Side-chain swaps in a minibinder against a DUF86 domain-containing protein

One arginine stands out in the binding site of the target, a DUF86 domain-containing protein: acidic, nonpolar and basic side chains of a 63-residue minibinder all gather around it. The structures and effects described here are predicted by modelling, and none has been tested experimentally.

Target sequence: MTLKTSNRLPDYLDHMRQAIADAQTFTEGMSPADFMQDRRTQQAVVMSLIVLGEAATKVMDQFPDFAASHAEIPWRNMRGMRNRIAHGYFDINLEVVWDTVQTALPALKNQLGALRPN

Starting binder: PPPSPVAVRFLAALVNLRFPPGSFRLLNSPRFQELAREFAARVDEEGEDFSDEDEEEFRRRLA

Predicted complex (target, then binder):
Amino acid sequence: MTLKTSNRLPDYLDHMRQAIADAQTFTEGMSPADFMQDRRTQQAVVMSLIVLGEAATKVMDQFPDFAASHAEIPWRNMRGMRNRIAHGYFDINLEVVWDTVQTALPALKNQLGALRPN
Amino acid sequence: PPPSPVAVRFLAALVNLRFPPGSFRLLNSPRFQELAREFAARVDEEGEDFSDEDEEEFRRRLA
Repeated sequence: MTLKTSNRLPDYLDHMRQAIADAQTFTEGMSPADFMQDRRTQQAVVMSLIVLGEAATKVMDQFPDFAASHAEIPWRNMRGMRNRIAHGYFDINLEVVWDTVQTALPALKNQLGALRPN
Repeated sequence: PPPSPVAVRFLAALVNLRFPPGSFRLLNSPRFQELAREFAARVDEEGEDFSDEDEEEFRRRLA
């Protein structure tokens, strides 16, 4: 546990940003076919999506007014994705995981980059 | 207000995570996108997460 004071919001937002950056780094230079054949990268990306959803959950739970003021961020859908991965880990559609990294994460990164914690 | 494009994309991902391989191309069909926008707006309005019941309804209406 960190001994940080009461405001953990910047930490959670940084966790979200890092999870996105990790997923993008892990897939950099890959084709979809490369990703579908690379179990290590698949698992690393899936973990990044779980981390993203968990950090979003923390923001929703501990800073609900902030989440409400930034409704363009899909807080609930990120939590939902984490939950579905956790419940269906071995049966997830990896094509959808790949598409999420390539299309949803860049847009989310831009929205997170525009946020002002506090 | 309409749901953000990012919210729609994540909702589409939630629906498709458990679909068989090959469903990827359906993400861009007009019908799929219309339903994804509808359900993303519903999540925002109701303040409840996309549920298994919502997924079943989505799939039924998509068919």

That arginine, target R84, borders a largely nonpolar surface covered by binder helix 1. Binder loops reach target R76 and R79 on one flank and N93 and E95 on another. Each mutant is built on and compared with the incumbent, the best design so far.

(1) F19->M + F24->I + D44->E. Binder F19 makes a backbone hydrogen bond to target N93, F24 in helix 2 rests on target E95 and D99, and D44 in helix 3 has no stable contact. Carrying these swaps, the binder is predicted to bind far better, and it becomes the incumbent. M19 keeps the bond, I24 adds target V96, E44 pairs with target R76, and binder L17 reaches target I92. Broader nonpolar packing may help, but no single swap can be credited.

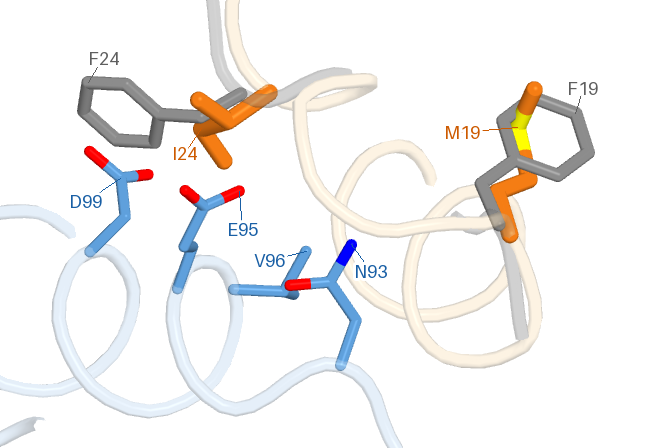
F24->I + F19->M near target N93, E95, V96 and D99, with old side chains gray, new ones orange and target residues blue. Only one of the repeated predictions is pictured each time, with dashes for its possible hydrogen bonds; some don't hold up in repeat predictions, and the text doesn't count them.

(2) L14->Q + G22->H + V43->Q. L14 in helix 1 lies against target N77, G80, M81 and R84, the G22 loop backbone bonds to target E95, and V43 touches target R76. Against the incumbent, this mutant likely loses heavily on predicted binding. Both glutamines hydrogen-bond to N77, but binder A7 loses its own bond there and H22 makes no lasting contact. The new bonds apparently cannot offset these losses.

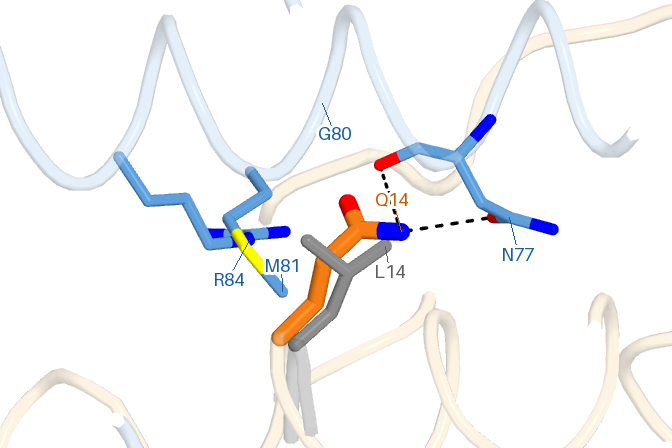
L14->Q beside target N77, G80, M81 and R84.

(3) L17->Q + G47->Y + D49->Y. L17 in helix 1 contacts target I92, N93 and V96, while loop residues G47 and D49 engage target R76, and D49 also pairs with R79. For binding, the combination is predicted to be strongly detrimental. The mutant cannot be placed reliably on the target, so contacts offer no explanation.

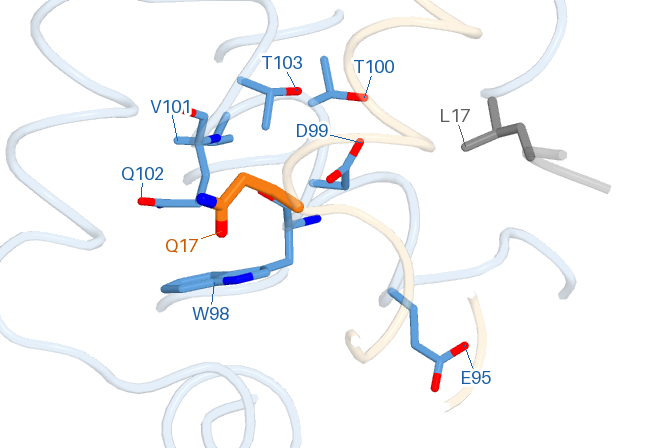
L17->Q, overlaid on the incumbent's pose, with target residues including E95, W98 and D99.

(4) G47->Y. This swap alone replaces the glycine whose backbone hydrogen-bonds to target R76. As a result, much of the computed affinity is lost. No dependable pose emerges. The loop may need a backbone shape that glycine adopts most easily, or may lack room for a ring.

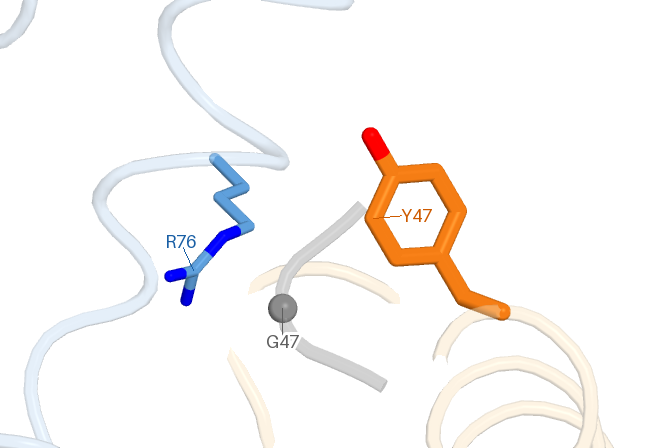
G47->Y, overlaid on the incumbent's pose, with target R76.

(5) G47->D. The same glycine, next to target R76, becomes a small acid. Modelling suggests that the binder loses much of its affinity, and its placement is again uncertain. Since a complementary charge fares as poorly as a ring, the loop probably depends on glycine itself.

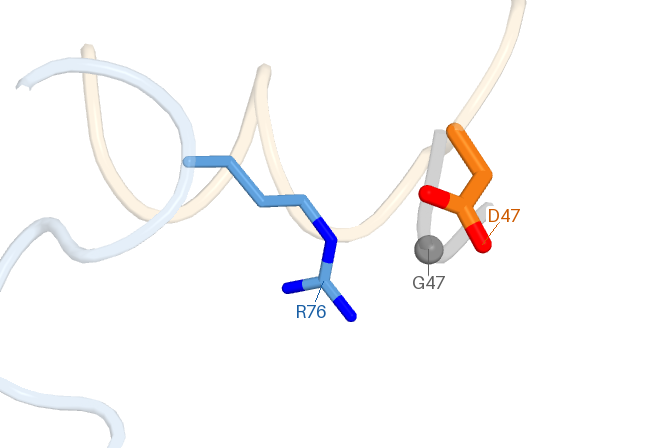
G47->D, overlaid on the incumbent's pose, with target R76.

(6) F50->L. Loop residue F50 bonds to target R84 through its backbone. Given this swap, the mutant is expected to roughly equal the incumbent in binding, and it is not kept. L50 retains the bond, binder L11 gains contact with target N77, and binder D52 loses its salt bridge to R84. A backbone contact plausibly tolerates either side chain.

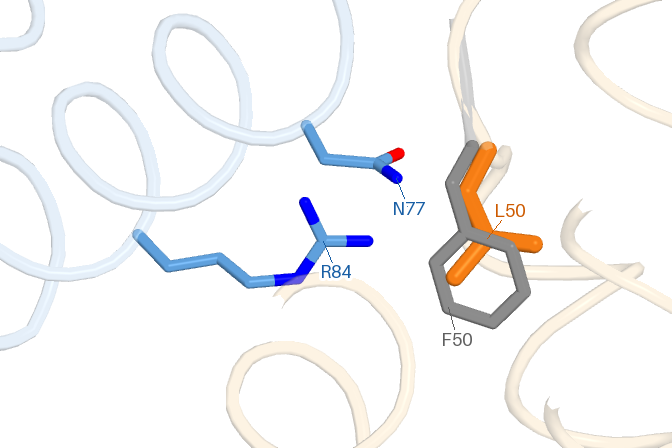
F50->L with target N77 and R84.

(7) R9->P + L11->P + L14->Y. In helix 1, R9 pairs with target D99 and touches T103 and A104, L11 grazes target N77, and L14 covers the patch around target G80. With these swaps, the binder is severely impaired in predicted binding. Its pose is unresolved. Two prolines probably disrupt the helix, although the tyrosine may contribute.

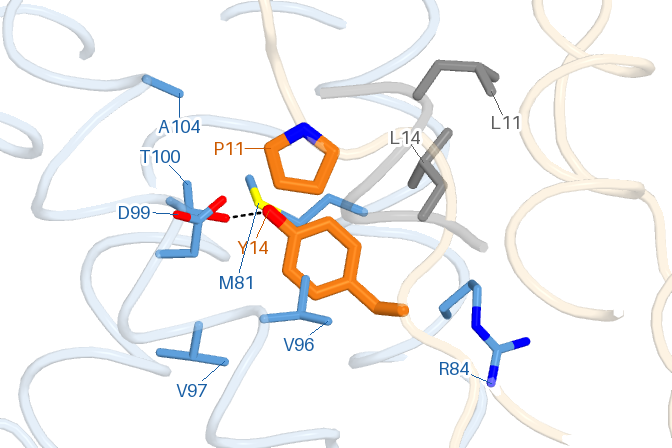
L14->Y + L11->P with target residues including M81, R84 and T100.

(8) V6->G. Early in helix 1, V6 nestles among target P74, A107, L108 and Q111. The swap likely loses to the incumbent on modelled binding, by a wide margin. G6 only brushes P74, suggesting that the valine fills a needed nonpolar space. Glycine may also loosen the helix.

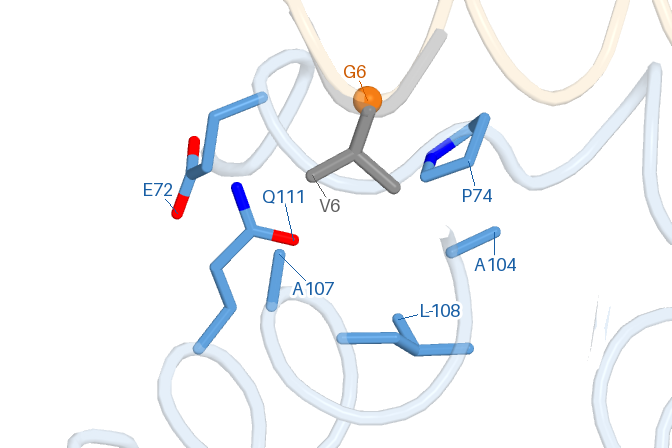
V6->G with target residues including P74, A107, L108 and Q111.

(9) L14->F + E44->S + E55->F. L14 sits over target G80 and M81, while E44 and E55 form salt bridges with target R76 and R84, respectively. The set is computed to be highly detrimental to binding. No reliable pose is found, so crowding at position 14 and lost charge pairing remain only possibilities.

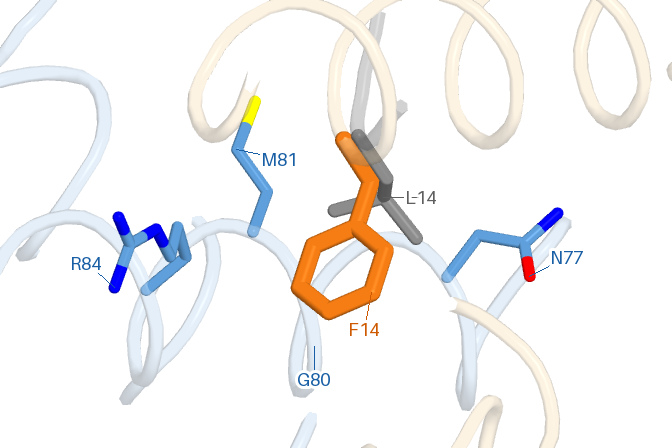
L14->F beside target N77, G80, M81 and R84.

(10) E55->D. The helix 4 acid that pairs with target R84 is shortened by one carbon. As a result, predicted affinity falls sharply. D55 keeps the bridge and lies against R84, which gains a bond to the binder's L14 backbone but loses one to F50. Binder L17 and D49 lose their packing against target I92 and R76. The shorter reach may pull the surrounding interface out of register.

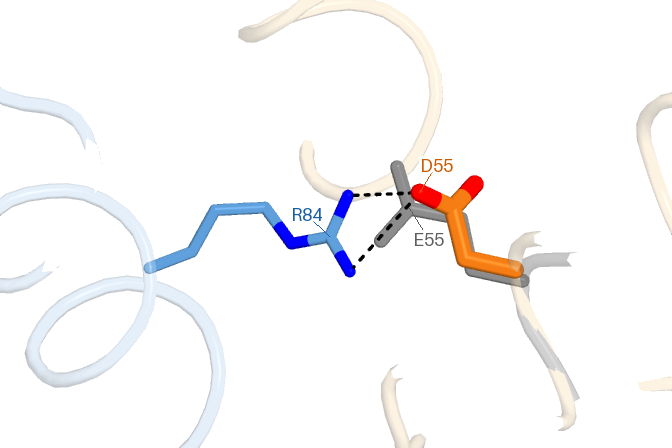
E55->D with target R84.

(11) V6->P + L14->F + G47->D. The original residues contact the target around P74, M81 and R76, respectively. Modelling suggests a large loss of affinity, with no trustworthy pose. The swap at G47, damaging alone in mutant 5, could suffice to explain it.

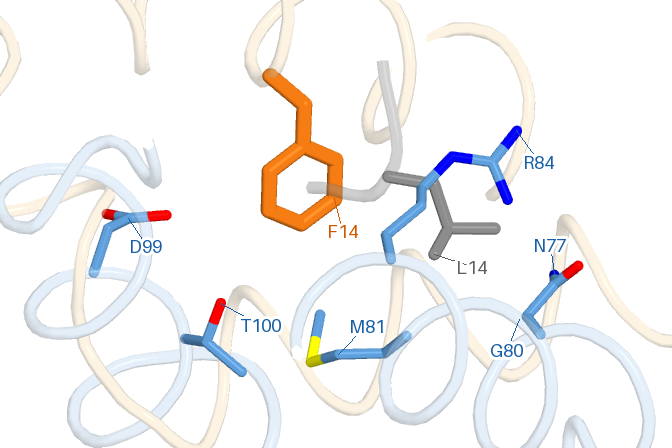
L14->F, overlaid on the incumbent's pose, with target residues including N77, G80, M81 and R84.

(12) E44->L. E44 in helix 3 forms a salt bridge with target R76. Given this swap, the mutant is expected to surpass the incumbent in binding, and it takes its place. L44 only skims target A71, and the bridge from binder D52 to target R84 also disappears. These contacts do not explain the gain, but both bridges appear dispensable.

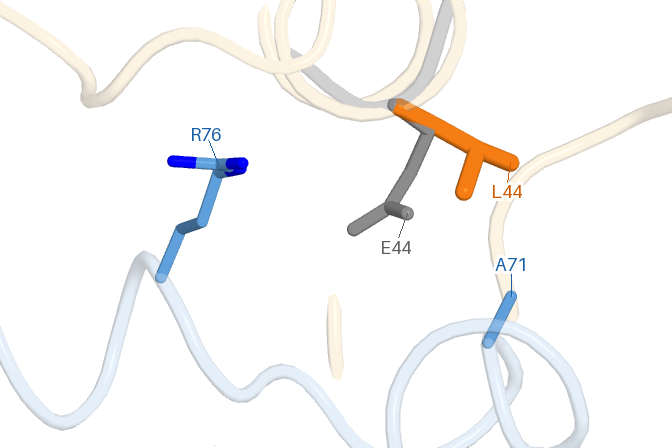
E44->L with target A71 and R76.

(13) L14->N + R18->Y + G22->R. L14 and R18 both lean on target R84, the latter despite their like charge, and the G22 backbone bonds to target E95. Carrying these swaps, the binder is greatly impaired in modelled binding. It has no well-defined pose. Any relief of charge repulsion is presumably outweighed, perhaps by lost leucine packing.

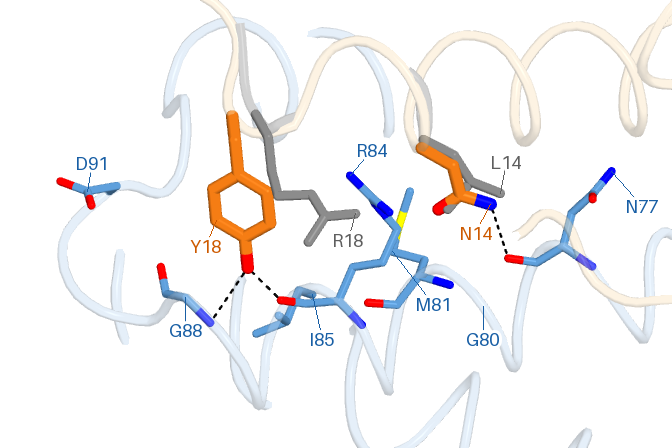
R18->Y + L14->N with target residues including N77, M81, R84 and I85.

(14) L17->V + R18->K + E55->D. L17 touches target I92, N93 and V96, while R18 and E55 adjoin target R84. Against the incumbent, the trio likely loses badly on predicted binding. V17 trades V96 for target M81 and R84, and K18 and D55 stay with R84. Binder F10 shifts from target M81 to L105, and binder R59 nears R84. Binder F50 loses its bond as in mutant 10, so the shorter acid may again be responsible.

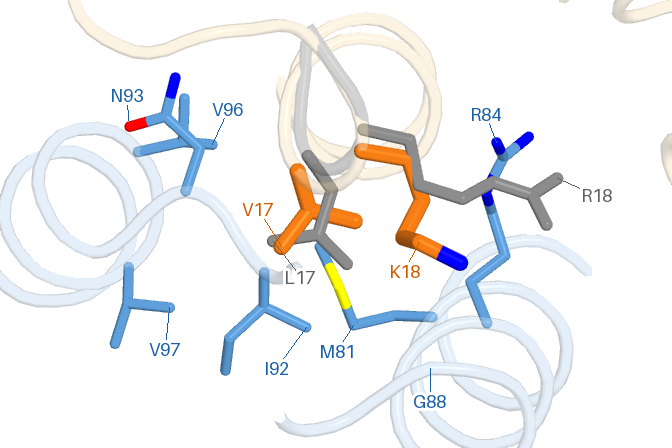
L17->V + R18->K with target residues including M81, R84, I92 and V96.

(15) L14->Q. Only the leucine covering target N77, G80, M81 and R84 changes. For binding, the swap is predicted to be detrimental. Q14 keeps those neighbours and adds hydrogen bonds to N77 and R84, while binder L17 loses target I92. Burying a polar amide probably costs more than its bonds repay.

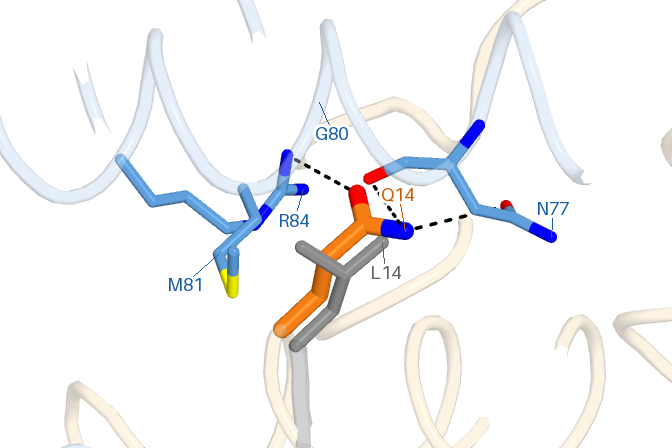
L14->Q with target N77, G80, M81 and R84.

(16) N16->L. N16 in helix 1 rests against target V96. As a result of the swap, considerable predicted affinity is gained, and the mutant becomes the incumbent. L16 touches the same valine, while binder S23 loses its hydrogen bond to target N93. Leucine likely suits this nonpolar partner better than an amide does, and it also favors a helix.

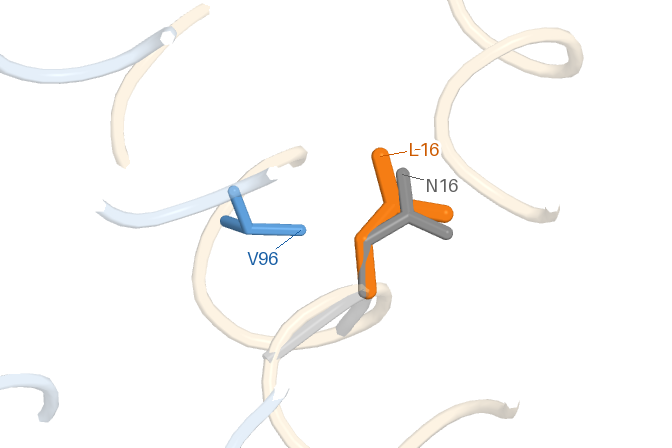
N16->L with target V96.

The best design overall carries N16->L + F19->M + F24->I + D44->L. It has a confidently modelled interface and is predicted to bind far better than the start.

Final binder: PPPSPVAVRFLAALVLLRMPPGSIRLLNSPRFQELAREFAARVLEEGEDFSDEDEEEFRRRLA

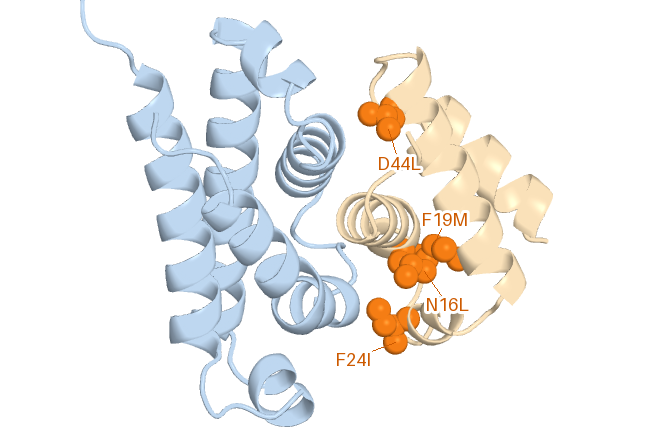
The final complex, with the target pale blue, the binder pale orange and side chains that differ from the start as orange spheres.

For this target, the predictions favor a nonpolar face on binder helix 1: valine at 6 against target P74 and L108, leucine at 14 over target G80 and M81, and leucine at 16 on target V96. Binder F10, L17 and I24 extend this packing, although none is varied alone. At the edges, they favor glycine at 47 beside target R76 and the full reach of glutamate at 55 toward target R84. Position 44 does better with leucine than glutamate, and position 50 accepts phenylalanine or leucine. They disfavor removing the side chain at 6, adding one at 47, shortening the acid at 55, making 14 polar and, less certainly, placing prolines in helix 1.